# A nanobody against a bacterial L,D-transpeptidase

Let's begin with the surface our nanobody covers on this L,D-transpeptidase: strands and loops where hydrophobic side chains sit beside charged ones and exposed backbone. Nobody has measured binding here; every structure and outcome is a computed prediction.

Here is the target: MGFLKDVIDKSYSKRVLFVNKKDQRLRLISQGKVYGEFYVTTARSGQTTISCDCKVGGKFRNIVLRGISRSYAKPVSYWIETTKYSYLFGVHDASWRKNFGTHRFLEDGSLGCINMHLKDIITVYNFVSPGDWFIIR

And the starting nanobody: DVQLQESGGGLVQAGGSLRLSCAASGSTSSIEYMGWWRQAPGKEREFVARISTLGFEMLADSVKGRFTISIDSAENTLALQMNRLKPEDTAVYYCFAYTTTEYWGQGTQVTVSS

Predicted structure:
Amino acid sequence: MGFLKDVIDKSYSKRVLFVNKKDQRLRLISQGKVYGEFYVTTARSGQTTISCDCKVGGKFRNIVLRGISRSYAKPVSYWIETTKYSYLFGVHDASWRKNFGTHRFLEDGSLGCINMHLKDIITVYNFVSPGDWFIIR
Amino acid sequence: DVQLQESGGGLVQAGGSLRLSCAASGSTSSIEYMGWWRQAPGKEREFVARISTLGFEMLADSVKGRFTISIDSAENTLALQMNRLKPEDTAVYYCFAYTTTEYWGQGTQVTVSS
């Protein structure tokens, strides 16, 4: 397993959404079992995806992000955030991104958000509820 | 403690425009973002738009290209410019602000006649 004992222990109280920035994976964990493992892309060099032991906050569908690029609005179909730091980042699909989970994320990664393929975030979105564990390390 | 007061609602014909404002008062320095939700009769409250203190915006796809959210930095006033209004935009529009909790205004009615 690619995560710490304390993350497994938390999964016995509520579902866990666990993002590991070192291996660029998001894992869904409940009752000590992994229900899914997905590629992500986190922040590039010079930017930060915040680490936190947080809770799932808001979940949104069909939104547009602006402010990252003044030339374009970025439509996303799914958005999941923590109860903290929602003003800085979220987990979302990234139709502009071809590959996820690569070692190249330091060169071409995000500005702070956690990017996922659309097919994968659908599963994640349907698995988690507000108040579940949202751990980013 | 944050208090929010909306203004600018009213009756407008389809295709028209309205500008909503939301004045924030109280402990406003702790606000992380402000935004708008709306609720039509018999429906759940739905997200419209928000803007963070860093300038990151999020809008519902259904209002993209028609609604613009902004903050007047001098007056701590959130605005929502609503253009090309449709009857389905009819709702009570609520200002909200987030610190570590959610603060909500009383709402302002927007009615778009066909």

Numbering is sequential along each chain, rather than by an antibody scheme. The binder's CDR2 loop runs along target Val64 to Gly67, its framework covers Phe60 and Ile63, and CDR1 meets Tyr87. All mutations are in the binder, and each variant is built from, and compared with, the current lead.

## E32P + G55H

Glu32 in CDR1 rests against target Tyr87, while Gly55 in CDR2 grazes Arg66 and Gly67. Predicted binding is far weaker. No reliable pose emerges; proline's rigidity or histidine's bulk could be responsible.

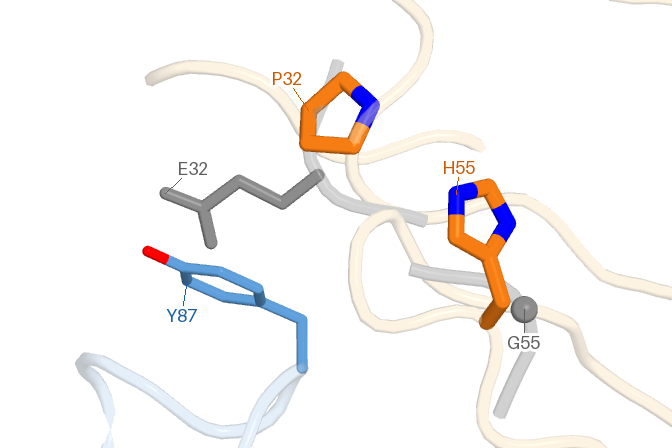
E32P + G55H on the earlier pose near target Tyr87, with old side chains gray, new ones orange and target residues blue. Throughout, dashed lines are the polar contacts of just the one model drawn; the discussion ignores those that don't recur across predictions.

## L54K + G55S

In CDR2, Leu54 brushes target Leu88, and Gly55 skims Arg66 and Gly67. This variant scores above the start and becomes the current lead.

Ser55 pairs backbones with target Ile68, hydrogen-bonds to the Tyr87 backbone and contacts Leu88. Binder Phe56 gains packing against Tyr87 and Leu88, while Lys54 hardly touches the target. A small hydroxyl plausibly anchors the loop, though neither mutation is tested alone.

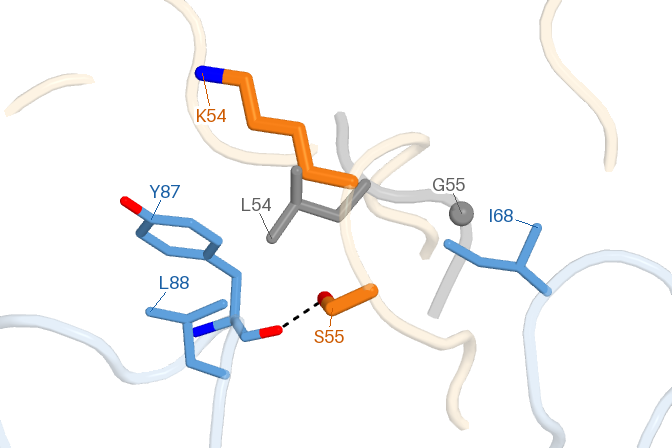
L54K + G55S near target Ile68, Tyr87 and Leu88, with the old binder laid onto the new pose.

## F56Y + L59N

Phe56 nestles among target Leu65, Trp79, Tyr87 and Leu88; Leu59, at CDR2's end, pairs backbones with Val64. The variant underperforms in silico.

Those contacts survive, and Tyr56 adds a hydrogen bond to the target's Ser86 backbone, but binder Met58 loses target Phe60. Burying a hydroxyl may cost more than its bond repays.

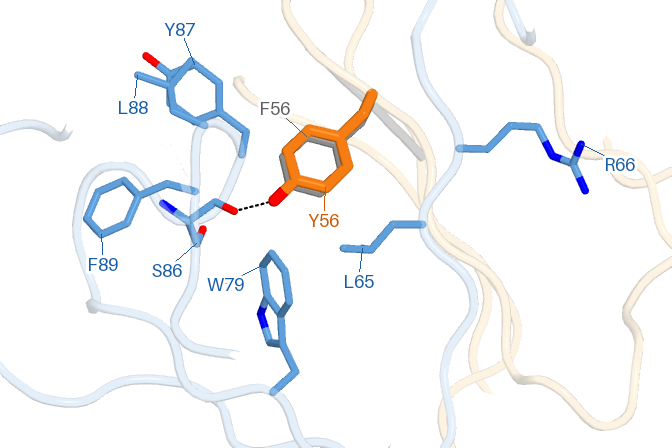
F56Y among target Leu65, Trp79, Ser86, Tyr87 and Leu88.

## Y33F + S55D

Tyr33 in CDR1 lightly touches target Glu81, Ser86 and Tyr87, and Ser55 holds the Ile68 and Tyr87 backbones. By the model, this pair is much less likely to bind. Its placement is uncertain; aspartate's charge may be unwelcome beside target Leu88.

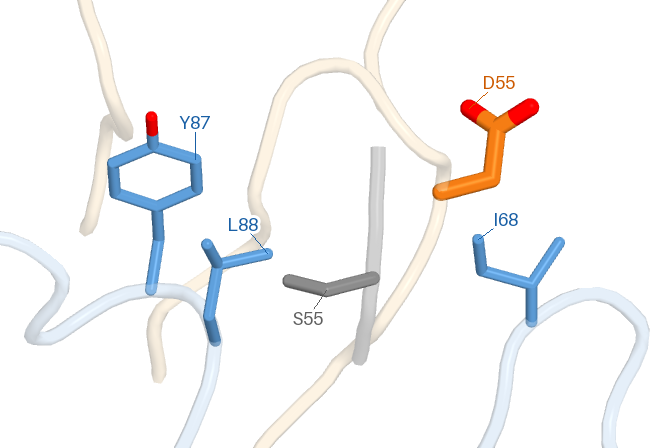
S55D on the earlier pose, near target Ile68, Tyr87 and Leu88.

## T53Y + E57M

In CDR2, Thr53 grazes target Ile68, while Glu57 pairs backbones with Arg66 and forms salt bridges to Arg66 and Arg70. The mutations are predicted to diminish binding.

Tyr53 finds no steady partner. Met57 keeps the backbone bond and lies against target Arg66 and Ile68, and binder Ile51 also reaches Ile68. That packing probably cannot replace the lost salt bridges.

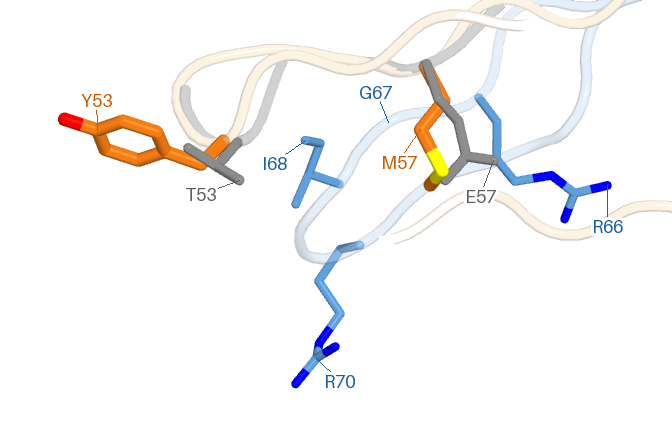
T53Y + E57M near target Arg66, Ile68 and Arg70.

## K54R + E57Y

Lys54 just reaches target Ile68 and Tyr87; Glu57 engages Arg66 and Arg70. This variant scores far below the current lead, without a dependable pose. Arginine preserves lysine's charge, so losing the acid is the likelier cause.

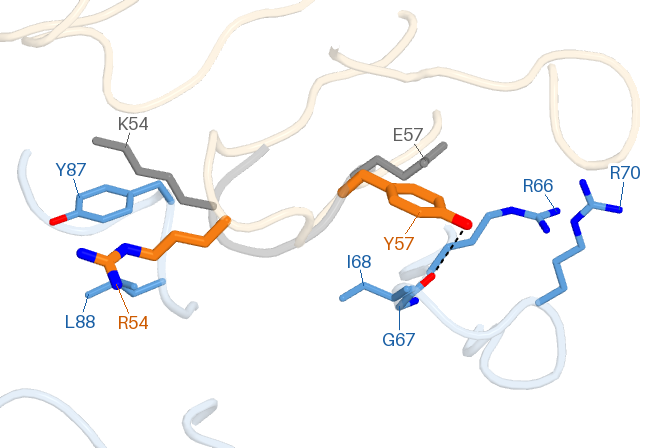
K54R + E57Y near target Arg66, Ile68, Arg70 and Tyr87.

## T53N + E57Y

Now the same replacement of arginine-bound Glu57 accompanies a mutation of Thr53, at the edge of target Ile68. Predicted binding is much weaker. The pose is unresolved, and suspicion falls on the shared tyrosine.

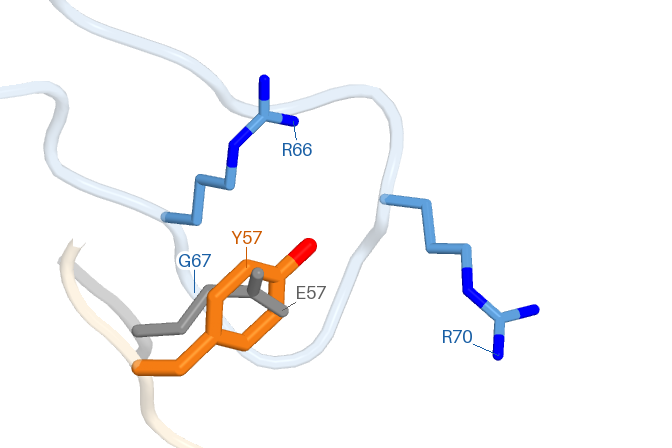
E57Y beside target Arg66, Gly67 and Arg70.

## Y33W + F56M

Tyr33 skims target Tyr87, and Phe56 fills the hydrophobic pocket by Trp79. The pair underperforms badly in silico, with no trustworthy pose. Flexible methionine may fill that pocket less well than a flat ring, or tryptophan may crowd CDR1.

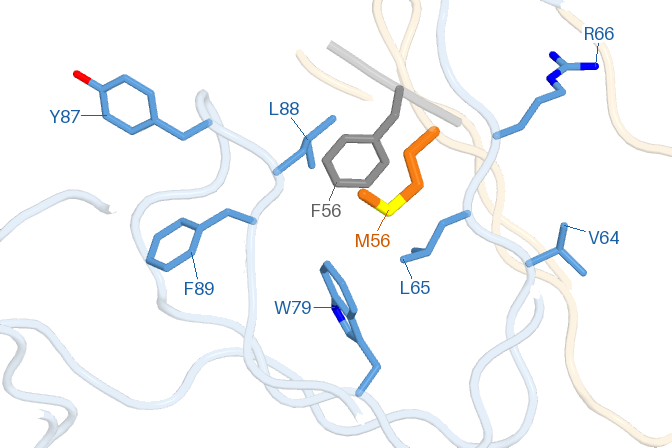
F56M near target Leu65, Trp79, Tyr87 and Leu88.

## Y33F + S52R

Both Tyr33 and CDR2's Ser52 make glancing contact with target Tyr87. The model finds this variant far less likely to bind and cannot place it reliably. Arginine may be too large here, though the missing tyrosine hydroxyl could also matter.

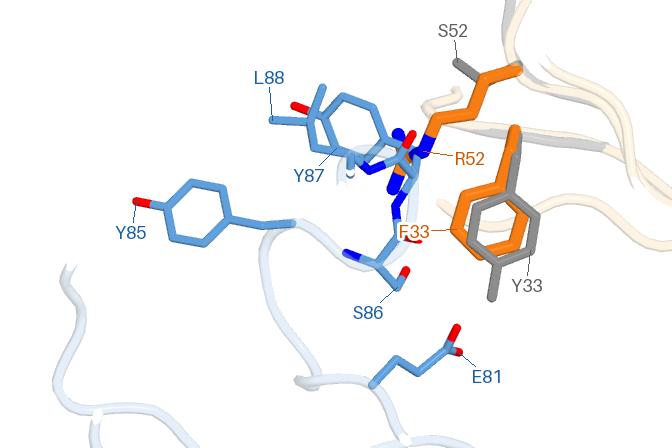
Y33F + S52R on the earlier pose, near target Glu81, Ser86 and Tyr87.

## R50S + F56R

Arg50 in CDR2 forms a salt bridge with target Glu81 and a hydrogen bond to the Ser86 backbone; Phe56 occupies the pocket. These mutations are predicted to diminish binding sharply. No clear pose results, perhaps because serine cannot reach Glu81 and arginine brings charge into hydrophobic surroundings.

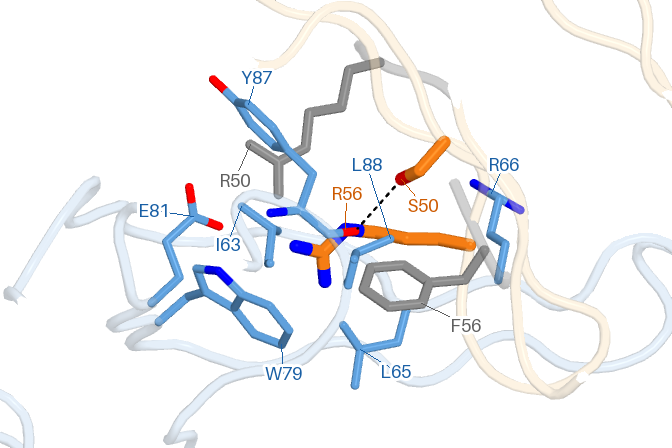
R50S + F56R near target Leu65, Trp79, Glu81 and Leu88.

## Y33F + T53V

Tyr33 brushes target Glu81, Ser86 and Tyr87, and Thr53 brushes Ile68. The variant scores far below the current lead and has no settled pose. Each mutation removes a hydroxyl, but such faint contacts don't explain the drop.

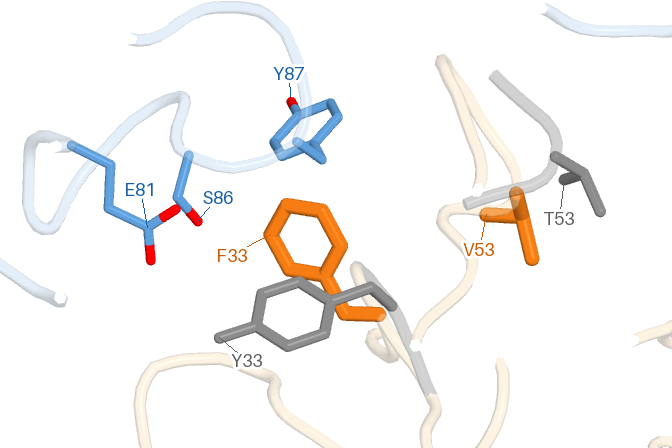
Y33F + T53V on the earlier pose, near target Glu81, Ser86 and Tyr87.

## R50S + L59Y

Arg50 holds target Glu81 and Ser86, while Leu59 bonds to the Val64 backbone. Predicted binding is far weaker, and the pose uncertain. Tyrosine could still supply a backbone bond, so the lost salt bridge is a natural suspect, though added bulk may contribute.

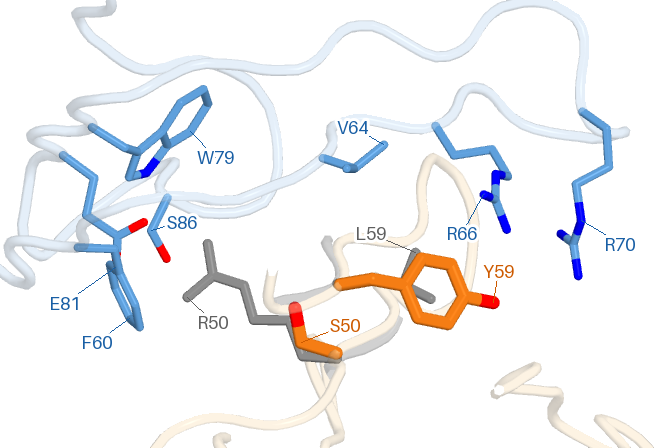
R50S + L59Y on the earlier pose, near target Val64, Glu81 and Ser86.

## F56N + M58L

Phe56 and its CDR2 neighbor Met58 share target Leu65 and Trp79, with Met58 also covering Phe60 and Ile63. In silico, the variant underperforms by a wide margin, yielding no credible pose. Asparagine is probably too small and polar, and branched leucine may fit differently from methionine.

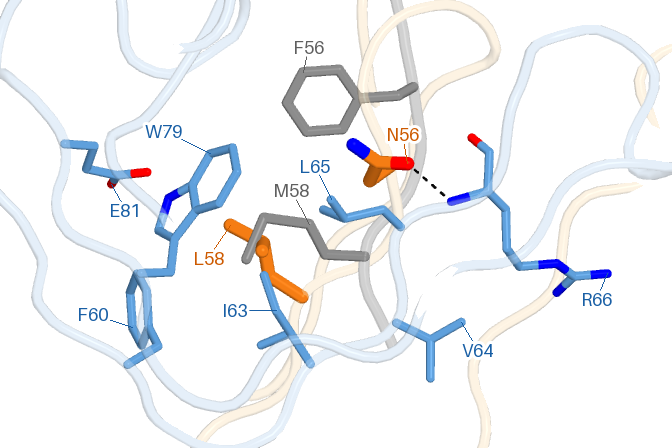
F56N + M58L near target Phe60, Ile63, Leu65 and Trp79.

## R50F + E57Y

Arg50 pairs with target Glu81, and Glu57 with Arg66 and Arg70. By the model, binding becomes much less likely. The binder finds no convincing position, presumably because neutral rings cannot replace complementary charges.

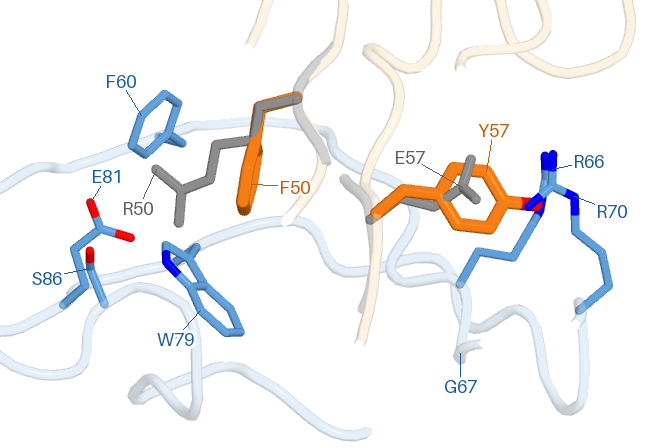
R50F + E57Y on the earlier pose, near target Arg66, Arg70 and Glu81.

## F56N + Y98F

Phe56 sits in the pocket, while Tyr98 in CDR3 only grazes target Thr83. This pair scores far below the current lead. There is no firm pose, and giving up the pocket's ring seems the larger sacrifice.

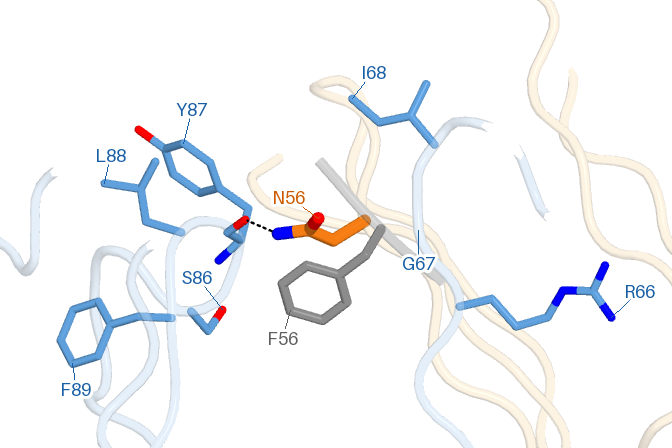
F56N near target Arg66, Tyr87 and Leu88.

## F56Y + E57L

Phe56 lies against target Trp79 and Leu88, and Glu57 against Arg66. The combination is predicted to diminish binding greatly, leaving the pose in doubt. Tyr56 retained a pose earlier, so removing the acid may be the added burden.

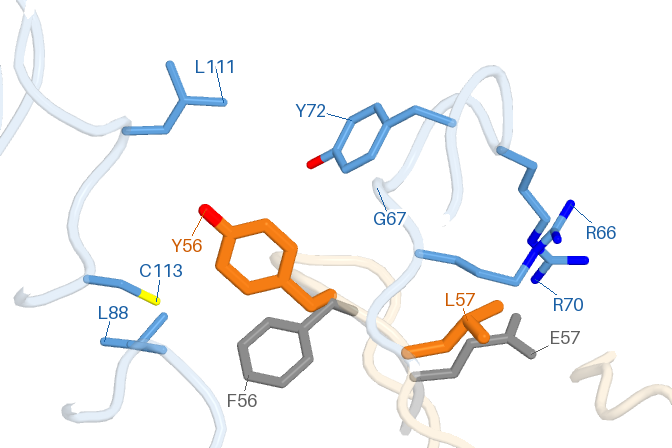
F56Y + E57L near target Arg66, Arg70 and Leu88.

## F56W + L59F

Phe56 contacts target Leu65, Trp79, Tyr87 and Leu88; Leu59 bonds with Val64. Predicted binding is much weaker.

Trp56 reaches target Phe89 and Cys113 but leaves Leu65, and binder Ser55 loses Leu88. Phe59 keeps its backbone bond, and binder Tyr33 gains a hydrogen bond to target Ser86. The larger ring may displace the loop, despite the new contacts.

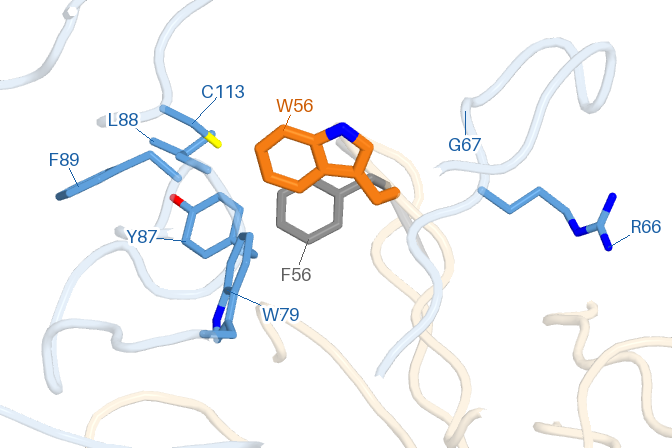
F56W among target Trp79, Leu88, Phe89 and Cys113.

## L59N + Y98K

Leu59 meets target Val64 through its backbone, and Tyr98 skims Thr83. This variant far outperforms the current lead in silico and takes its place.

Asn59 keeps the backbone bond and adds a hydrogen bond to target Arg66, while Lys98 bonds to the Thr83 backbone. Both polar contacts plausibly help. However, L59N made no such bond to Arg66 and fared worse alongside F56Y, so its effect may depend on context, and neither mutation earns the credit alone.

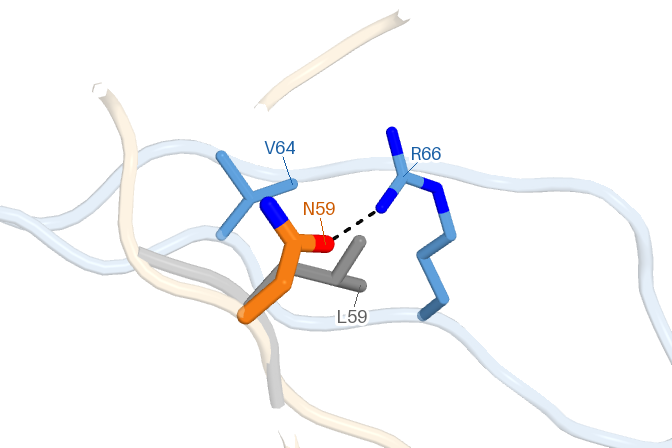
L59N beside target Val64 and Arg66.

## What this target asks of a binder

The best design carries L54K + G55S + L59N + Y98K and scores far above the start, with a confidently modelled interface.

Its sequence is: DVQLQESGGGLVQAGGSLRLSCAASGSTSSIEYMGWWRQAPGKEREFVARISTKSFEMNADSVKGRFTISIDSAENTLALQMNRLKPEDTAVYYCFAKTTTEYWGQGTQVTVSS

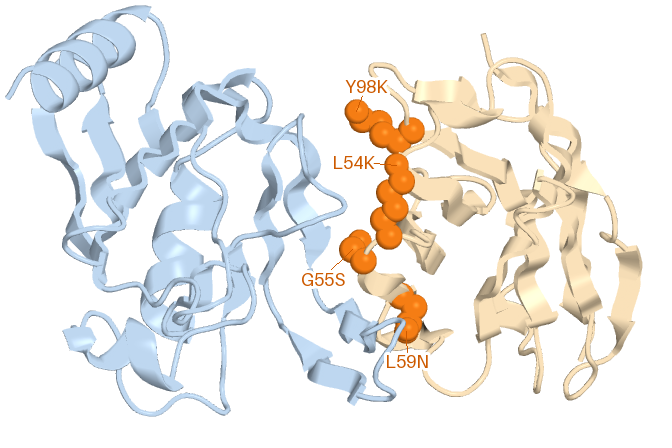
The final complex, with the target pale blue, the binder pale orange and side chains that differ from the start as orange spheres.

The predictions favor a CDR2 that pairs its backbone with target Val64 and Arg66 through binder positions 59 and 57. They favor a hydrophobic center: binder Phe56 and Met58 against target Leu65 and Trp79, with framework Trp37 and Phe47 covering target Phe60.

Around that center, they favor polar partners: binder Arg50 for target Glu81, a small Ser55 for the Tyr87 backbone, Asn59 for Arg66 and Lys98 for the Thr83 backbone. Glu57 also looks worth keeping beside the target's arginines, although its salt bridges are not seen in the final model.

The predictions discourage neutral replacements at binder positions 50 and 57, bulk or charge at 55, and changes to Phe56 or Tyr33. Because mutations always came in pairs, each of these preferences remains an inference.